The target is a HIT family protein from bacteria: MKTFGNFDPRSIVAEDDLFTLIWDKYPVSPGHLLIVVKRPVARFQELTDNERSRLMHWMAWSTDHLYSTLQPKPDGINFGLNDGEAAGQTVGQLHFHMIPRYRGDAPDPRGGVRFVLPERARYW

The starting binder is a nanobody of 118 residues: QVKLEESGGGLVQAGGSLRLSCAASGRTSSLGLMGWFRQTPGKERELVAAIIGPYDTTHYADSVKGRFTISRDNAKSTVYLQMNSLKPEDTAVYYCAARTFFEPDLYWGPGTQVTVSS

The predicted pose of the binder on its target:
């Protein structure tokens, strides 16, 4: 599995010493953001405790800024990580998805992340 | 809206130094990227240096690493480019650029000419 390589600084939303935040090149929704670890590690269990803590910080930071700056303003966010090929990981560098949601963007948004397995997602 | 004004360009001999300044005005809260691009006639603008928030991580073009230093005064919404050991190849119009954390497009200054004579 390939890594992201070097980012064009123009594509970087924000960064620190452990993570780079970029817009997804293939956005699912307007404002689809990736939180990418800088070390070339693929799996969540390979993150250090410091990296895991910083990932939570970036999730919070991104949430605040997505809601306060995007126009139209999102009505919700799906958070997700594809950890392992069985979960759909295609890039060998850990990246956390932040997918803004807008009222009406799906006919029935119930289930959310459960739809990773569509035949089993509904509970209603 | 963000407005950018560059200063500090001019004529300098090879081996010399210049310091460029760029002041941002307007809606300057949460500027996520500030930086410098340069353009020679017939070429596209190229990134020279960028400083990316919120922790002010710096990026440089390979051609200027070790010679140029970007810095930012967050209180004044101003970015600087210290250019040392200038070469004739550094001759260009230098443009200040900026954007907020989540805006996709850059705001641009009008540019300042830097000319390095051999």
């Amino acid at each position: 599995m390939k890594t992201f390589g070097n980012f064009d600084p123009r594509s970087i939303v924000a960064e620190d010493d452990l993570f780079t935040l970029i817009w997804d090149k293939y956005p699912v929704s307007p404002g689809h953001l990736l939180i990418v670890v800088k070390r070339p590690v693929a799996r969540f269990q390979e993150l250090t405790d410091n990296e895991r803590s910083r990932l939570m910080h970036w999730m919070a930071w991104s949430t605040d800024h997505l809601y306060s700056t995007l126009q139209p303003k999102p009505d919700g966010i799906n958070f997700g990580l594809n950890d392992g090929e069985a979960a759909g990981q295609t890039v060998g560098q850990l990246h956390f998805h932040m997918i803004p949601r807008y009222r009406g963007d799906a006919p029935d948004p119930r289930g959310g992340v459960r739809f990773v397995l569509p035949e089993r997602a509904r509970y209603w | 809206q963000v407005k950018l004004e560059e200063s500090g360009g001019g004529l300098v001999q090879a081996g010399g130094s210049l310091r460029l300044s760029c002041a941002a005005s307007g809606r300057t809260s949460s500027l996520g990227l500030m930086g410098w691009f340069r353009q020679t006639p017939g070429k596209e603008r190229e990134l020279v240096a960028a400083i990316i928030g919120p922790y002010d991580t710096t990026h440089y073009a390979d051609s200027v690493k070790g010679r140029f230093t970007i810095s930012r005064d967050n209180a004044k919404s101003t970015v600087y480019l210290q250019m040392n050991s200038l070469k004739p190849e550094d001759t260009a119009v230098y443009y200040c650029a900026a954007r907020t954390f989540f805006e996709p497009d850059l705001y641009w200054g009008p540019g300042t000419q830097v000319t390095v004579s051999s």

The site includes the target's P9 to D16, along with W58, W61, H65 and L66 in a nearby helical region. The binder's CDR2 lies against P9 to D16 and W58, while CDR3 reaches from R10 to L66. Residues are numbered sequentially along each chain, without an antibody numbering scheme, and edits are always to the binder. All structures and binding effects here are computed and would need experiments to confirm them.

The first candidate combines L33→F, T57→I and E103→L. The binder's L33 grazes target P9 and R10, T57 rests on target E15, and E103 has no steady partner. Scoring these edits suggests better binding, and all three are kept. F33 now packs against P9 and R10, I57 adds target D16, and L103 finds target T69. Extra nonpolar contact probably helps, though no edit can be credited alone.

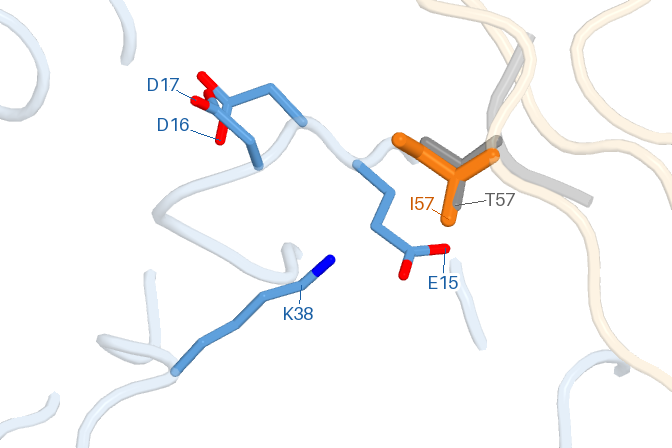
T57→I beside target E15, D16, D17 and K38, with the old side chain gray, the new one orange and target residues blue. Dashes in these pictures mark polar contacts in a single prediction; some don't hold up in repeat predictions, and the text doesn't count them.

Next come I52→F and Y55→S. I52 sits against target P9, I12 and A14, and Y55 against target D16 and W58. Versus the best design so far, this variant is probably a much weaker binder. It cannot be placed reliably on the target. The ring at 52 may be too bulky, or serine may give up too much surface.

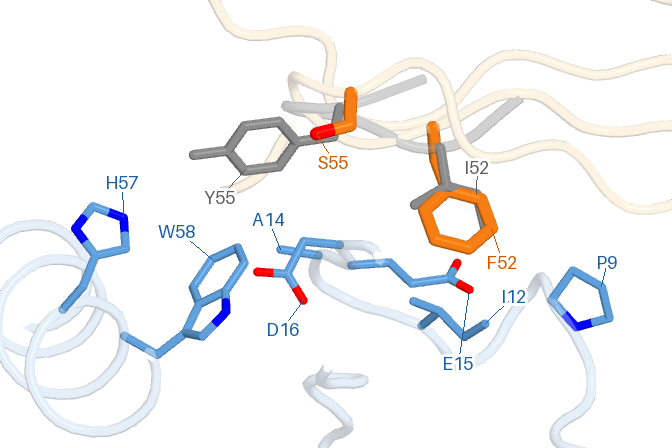
I52→F and Y55→S, overlaid on the earlier pose, with target P9, I12, A14, E15, D16 and W58.

G53→R alters a glycine whose backbone hydrogen-bonds to that of target E15. Carrying it, the binder is predicted to be impaired. The bond survives, but arginine adds no contact and the binder's Y55 leaves target W58. Glycine's conformational freedom may suit this loop.

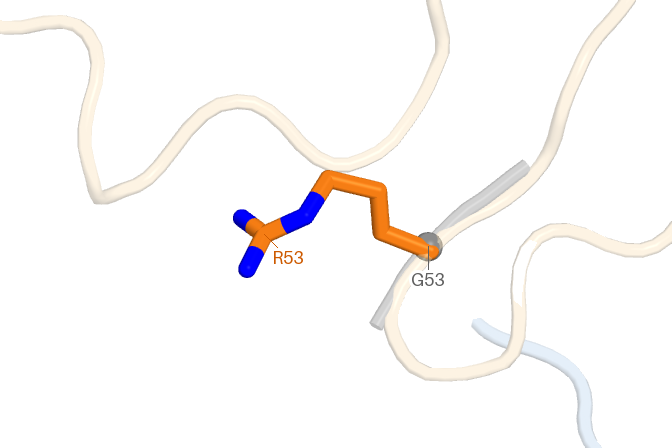
G53→R, with no target residue near enough to draw.

Y55→V and L106→F follow. Y55 touches target D16 and W58, while L106 by now has no steady contact. Scoring the pair suggests stronger binding, and both are carried forward. V55 keeps only D16, and F106 packs on target R10 as F33 loosens from P9 and R10. A ring at 55 seems dispensable, and one at 106 may suit arginine's flat surface, but their contributions cannot be separated.

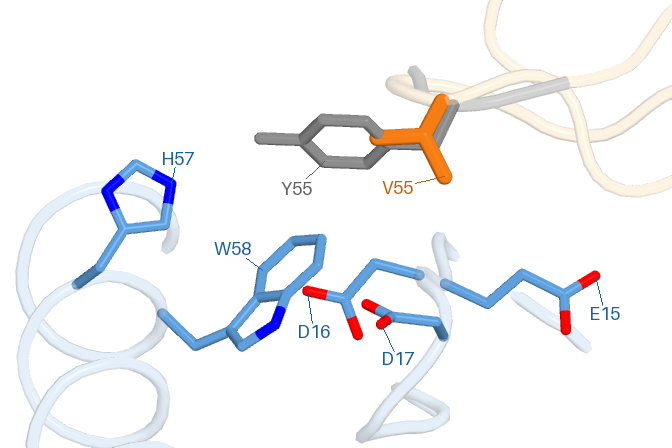
Y55→V near target E15, D16, D17, H57 and W58.

The next candidate pairs I52→R with F102→L. I52 contacts target P9, I12, A14 and E15, and F102 fills a largely hydrophobic patch of target V13, W23, L33, W61, S62, H65, L66 and T69. This is probably a far weaker binder than the best design so far. No dependable binding arrangement emerges. Burying a charge at 52 could be costly, as could shrinking 102.

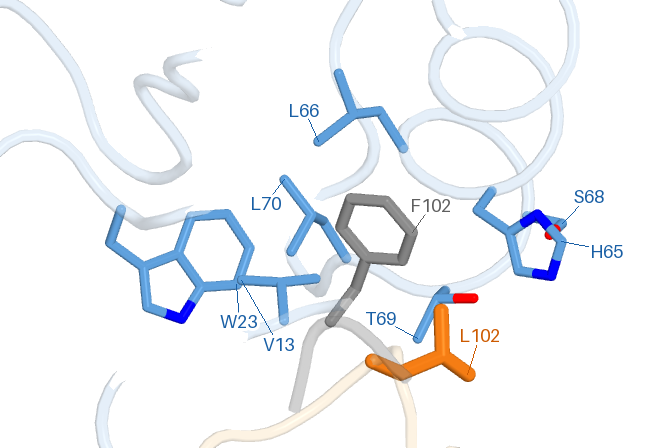
F102→L, overlaid on the earlier pose, among target V13, W23, H65, L66 and T69.

F102→L is then made alone, in that same patch. With it, the binder is improved in predicted binding and becomes the best design so far. Leucine retains target V13, L33, H65, L66 and T69, and its backbone hydrogen-bonds to target W23, which the binder's R99 now also touches. The smaller side chain may let the loop settle more favorably. This points to I52→R as the previous candidate's problem.

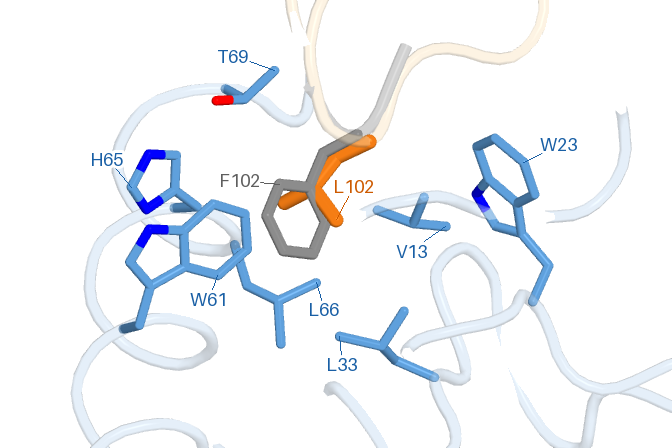
F102→L among target V13, W23, L33, W61, H65, L66 and T69.

I52→L and L103→R change the residues resting on target P9, I12, A14 and E15, and on target T69, respectively. Scoring them suggests much poorer binding. L52 loses P9 and A14. R103 stays on T69 and hydrogen-bonds to its backbone, but L102 loses its bond to target W23. Isoleucine's particular shape may matter at 52, although the arginine could equally be responsible.

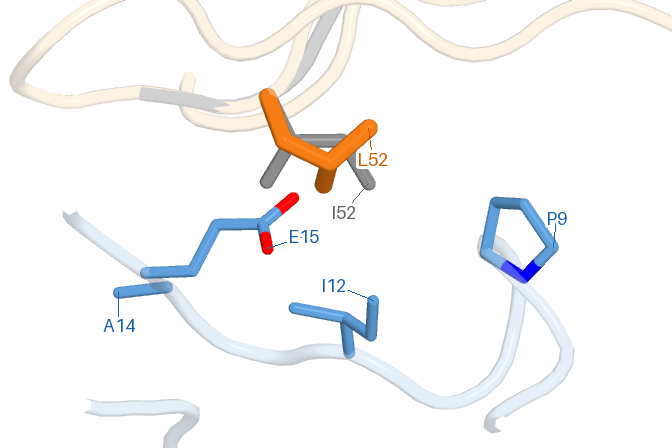
I52→L with target P9, I12, A14 and E15.

P54→I, H59→Y and L103→W come together. P54 lies on target W58, H59 touches target P9 and hydrogen-bonds to target E15, and L103 meets target T69. Against the best design so far, the variant is likely to bind far more weakly. Its position on the target is uncertain, so contacts cannot explain the result. All three replacements are larger, and crowding is one possibility.

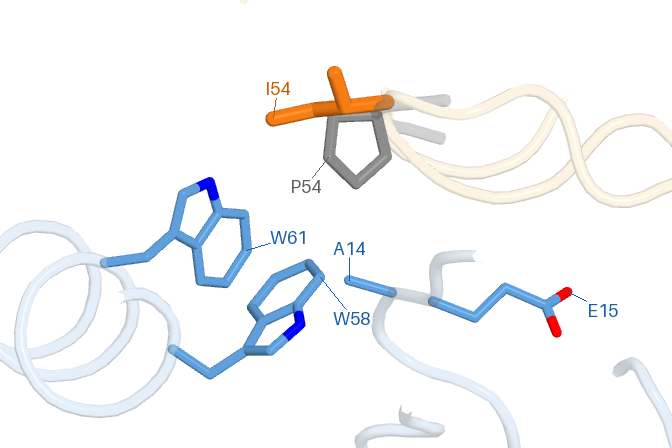
P54→I, overlaid on the earlier pose, near target A14, E15, W58 and W61.

G53→R returns on the updated design, where glycine still makes its backbone bond to target E15. The edit again impairs predicted binding. The bond persists, but this time I52 loses target P9. In both attempts a neighbor loses a contact, which suggests that a large side chain here disturbs CDR2.

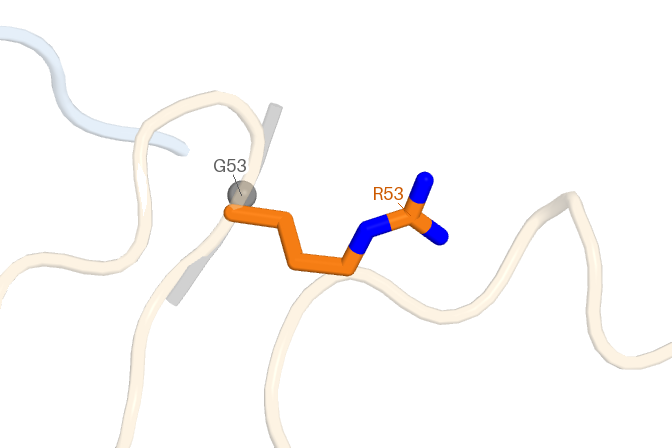
G53→R in the updated design, with no target residue close enough to show.

Another candidate carries V55→F, L102→T and L103→E. V55 touches target D16, L102 occupies the hydrophobic patch, and L103 rests on target T69. Scoring suggests much weaker binding. F55 reaches target W58 and T102 hydrogen-bonds to T69, but position 102 gives up target V13, L33 and L66, and E103 only brushes target W23. Lost nonpolar packing in CDR3 is a plausible cause.

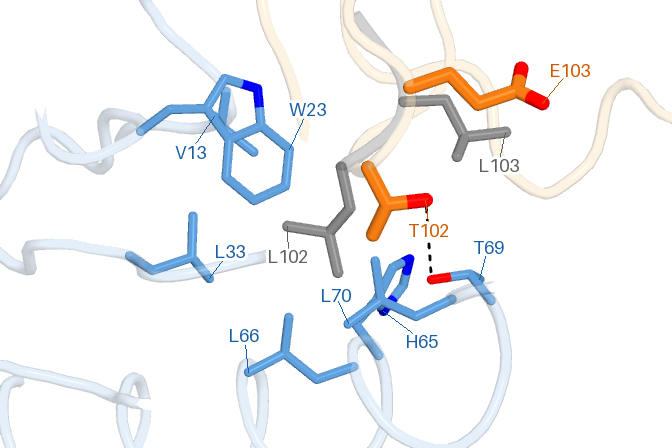
L102→T and L103→E with target V13, W23, L33, H65, L66 and T69.

L102→N changes only the leucine that packs on target V13, L33, H65, L66 and T69 and bonds to W23. This variant is probably far weaker than the best design so far. Asparagine keeps just T69, hydrogen-bonding to its backbone, while I52 loses target A14 and L103 loses T69. The two side chains are similar in size, so polarity is the likely liability.

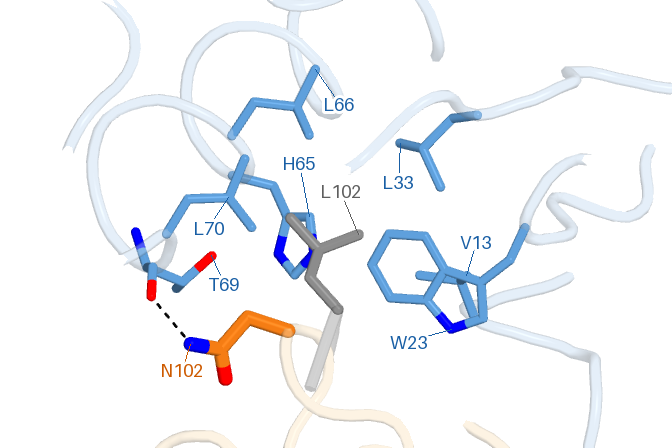
L102→N among target V13, W23, L33, H65, L66 and T69.

I52→F is now paired with P54→K, replacing contacts with target P9, I12, A14 and E15, and with target W58. Carrying both, the binder is expected to be severely impaired. The model finds no convincing placement. This echoes the earlier candidate with F52, though neither isolates it, and losing proline's rigidity may also matter.

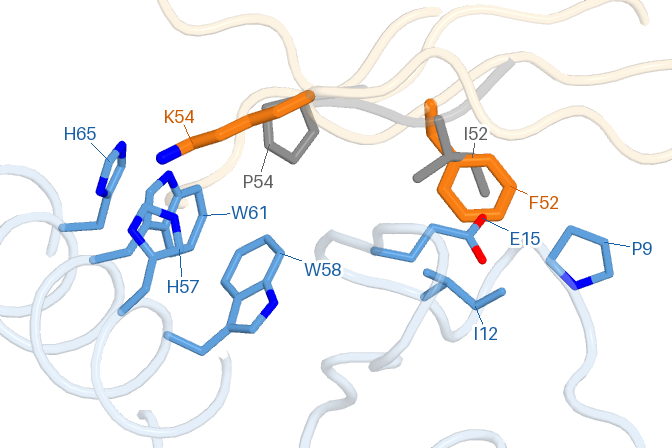
I52→F and P54→K, overlaid on the earlier pose, near target P9, I12, E15, W58 and W61.

L103→H and P104→Y edit a leucine on target T69 and a proline that skims target W23. Scoring the two suggests far poorer binding. Y104 and L102 pack on W23, but H103 leaves T69, R99 leaves W23, and the backbone bond from L102 to W23 disappears. Tyrosine may gain its contact at the expense of the loop's arrangement.

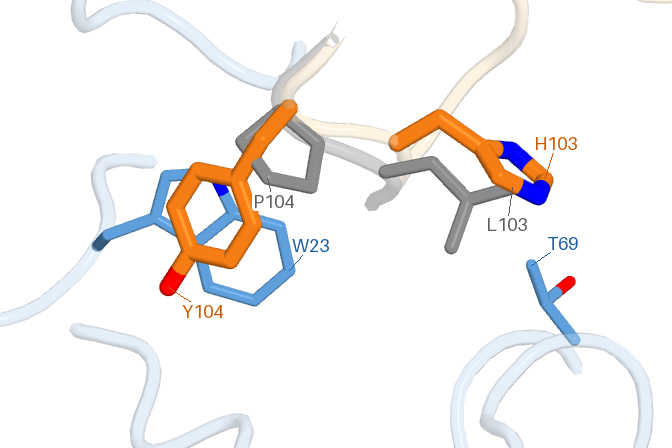
L103→H and P104→Y beside target W23 and T69.

F101→R replaces a ring that packs on target A14 and W61. Relative to the best design so far, this is probably a much weaker binder. Arginine touches W61 and target H65 but loses A14. A flexible, charged side chain seems a poor substitute on this nonpolar surface.

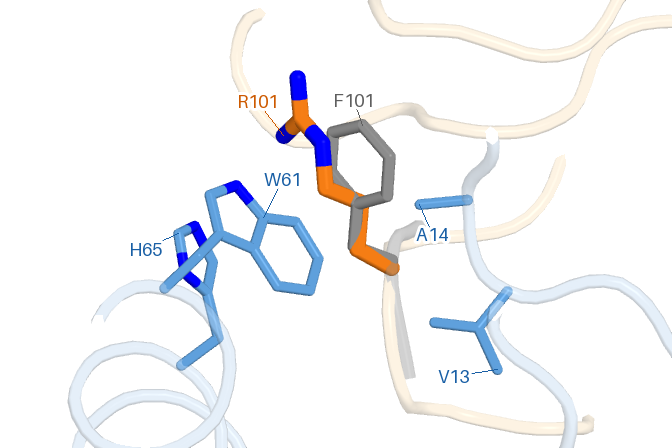
F101→R with target V13, A14, W61 and H65.

P54→Y changes only the proline against target W58. With this edit, predicted binding falls sharply. No reliable complex is obtained, as with the candidates containing isoleucine or lysine here. Proline probably supplies both a compact contact and the loop's shape.

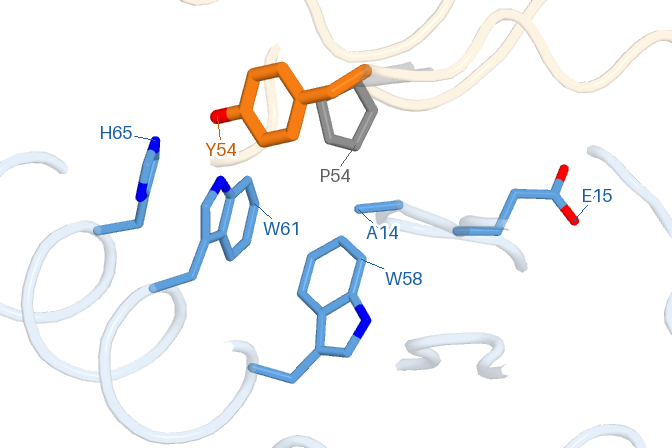
P54→Y, overlaid on the earlier pose, near target A14, E15, W58, W61 and H65.

F33→W, L102→I and L103→I are made together. F33 grazes target P9 and R10, L102 fills the hydrophobic patch, and L103 touches target T69. Scoring suggests essentially unchanged binding, and the edits are not kept. W33 hydrogen-bonds to the P9 backbone and packs on R10. I102 keeps the bond to target W23 and trades target V13, L33 and L66 for L70, while I103 stays on T69. These similar side chains may be tolerated, or gains and losses may cancel.

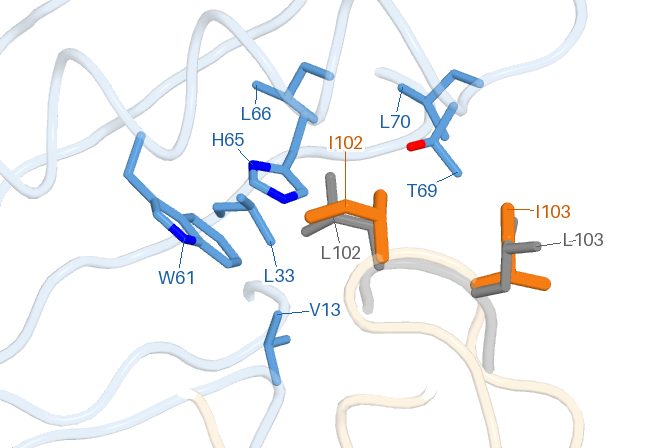
L102→I and L103→I among target V13, L33, W61, H65, L66, T69 and L70.

The best design overall carries L33→F, Y55→V, T57→I, F102→L, E103→L and L106→F. It has a confidently modelled interface and is predicted to bind far better than the start, although F33 and F106 make no steady contact in this model.

Its sequence is: QVKLEESGGGLVQAGGSLRLSCAASGRTSSLGFMGWFRQTPGKERELVAAIIGPVDITHYADSVKGRFTISRDNAKSTVYLQMNSLKPEDTAVYYCAARTFLLPDFYWGPGTQVTVSS

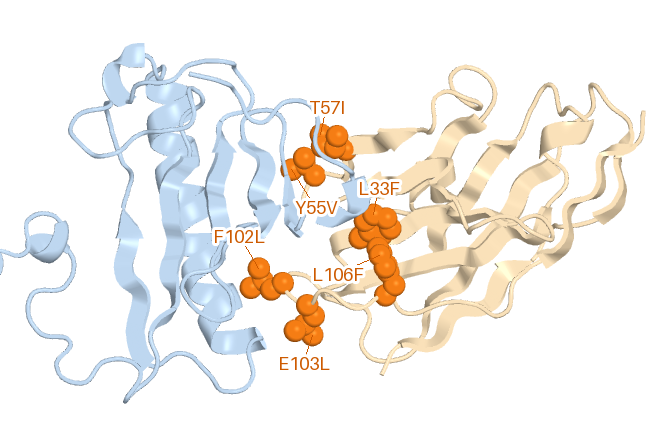
The final complex, with the target pale blue, the binder pale orange and side chains that differ from the start as orange spheres.

For this target, the predictions favor nonpolar side chains of well-matched size in CDR3. That means leucine at 102 in the patch around target V13, L33 and L66, phenylalanine at 101 on target A14 and W61, and, less certainly, leucine or isoleucine at 103 on target T69. In CDR2 they favor keeping I52 against target P9, I12 and A14, G53 bonded to target E15, and P54 on target W58, with valine and isoleucine suitable at 55 and 57.

The favored design also retains the hydrogen bonds from H59 to target E15 and from R99 to the backbone of target R10 and I12, along with framework F37 on R10 and L47 on target P9. The predictions argue against polar residues at 102, arginine at 53 or 101, and bulky replacements at 52 or 54. They give no support to trading hydrophobic packing for a new hydrogen bond to target T69.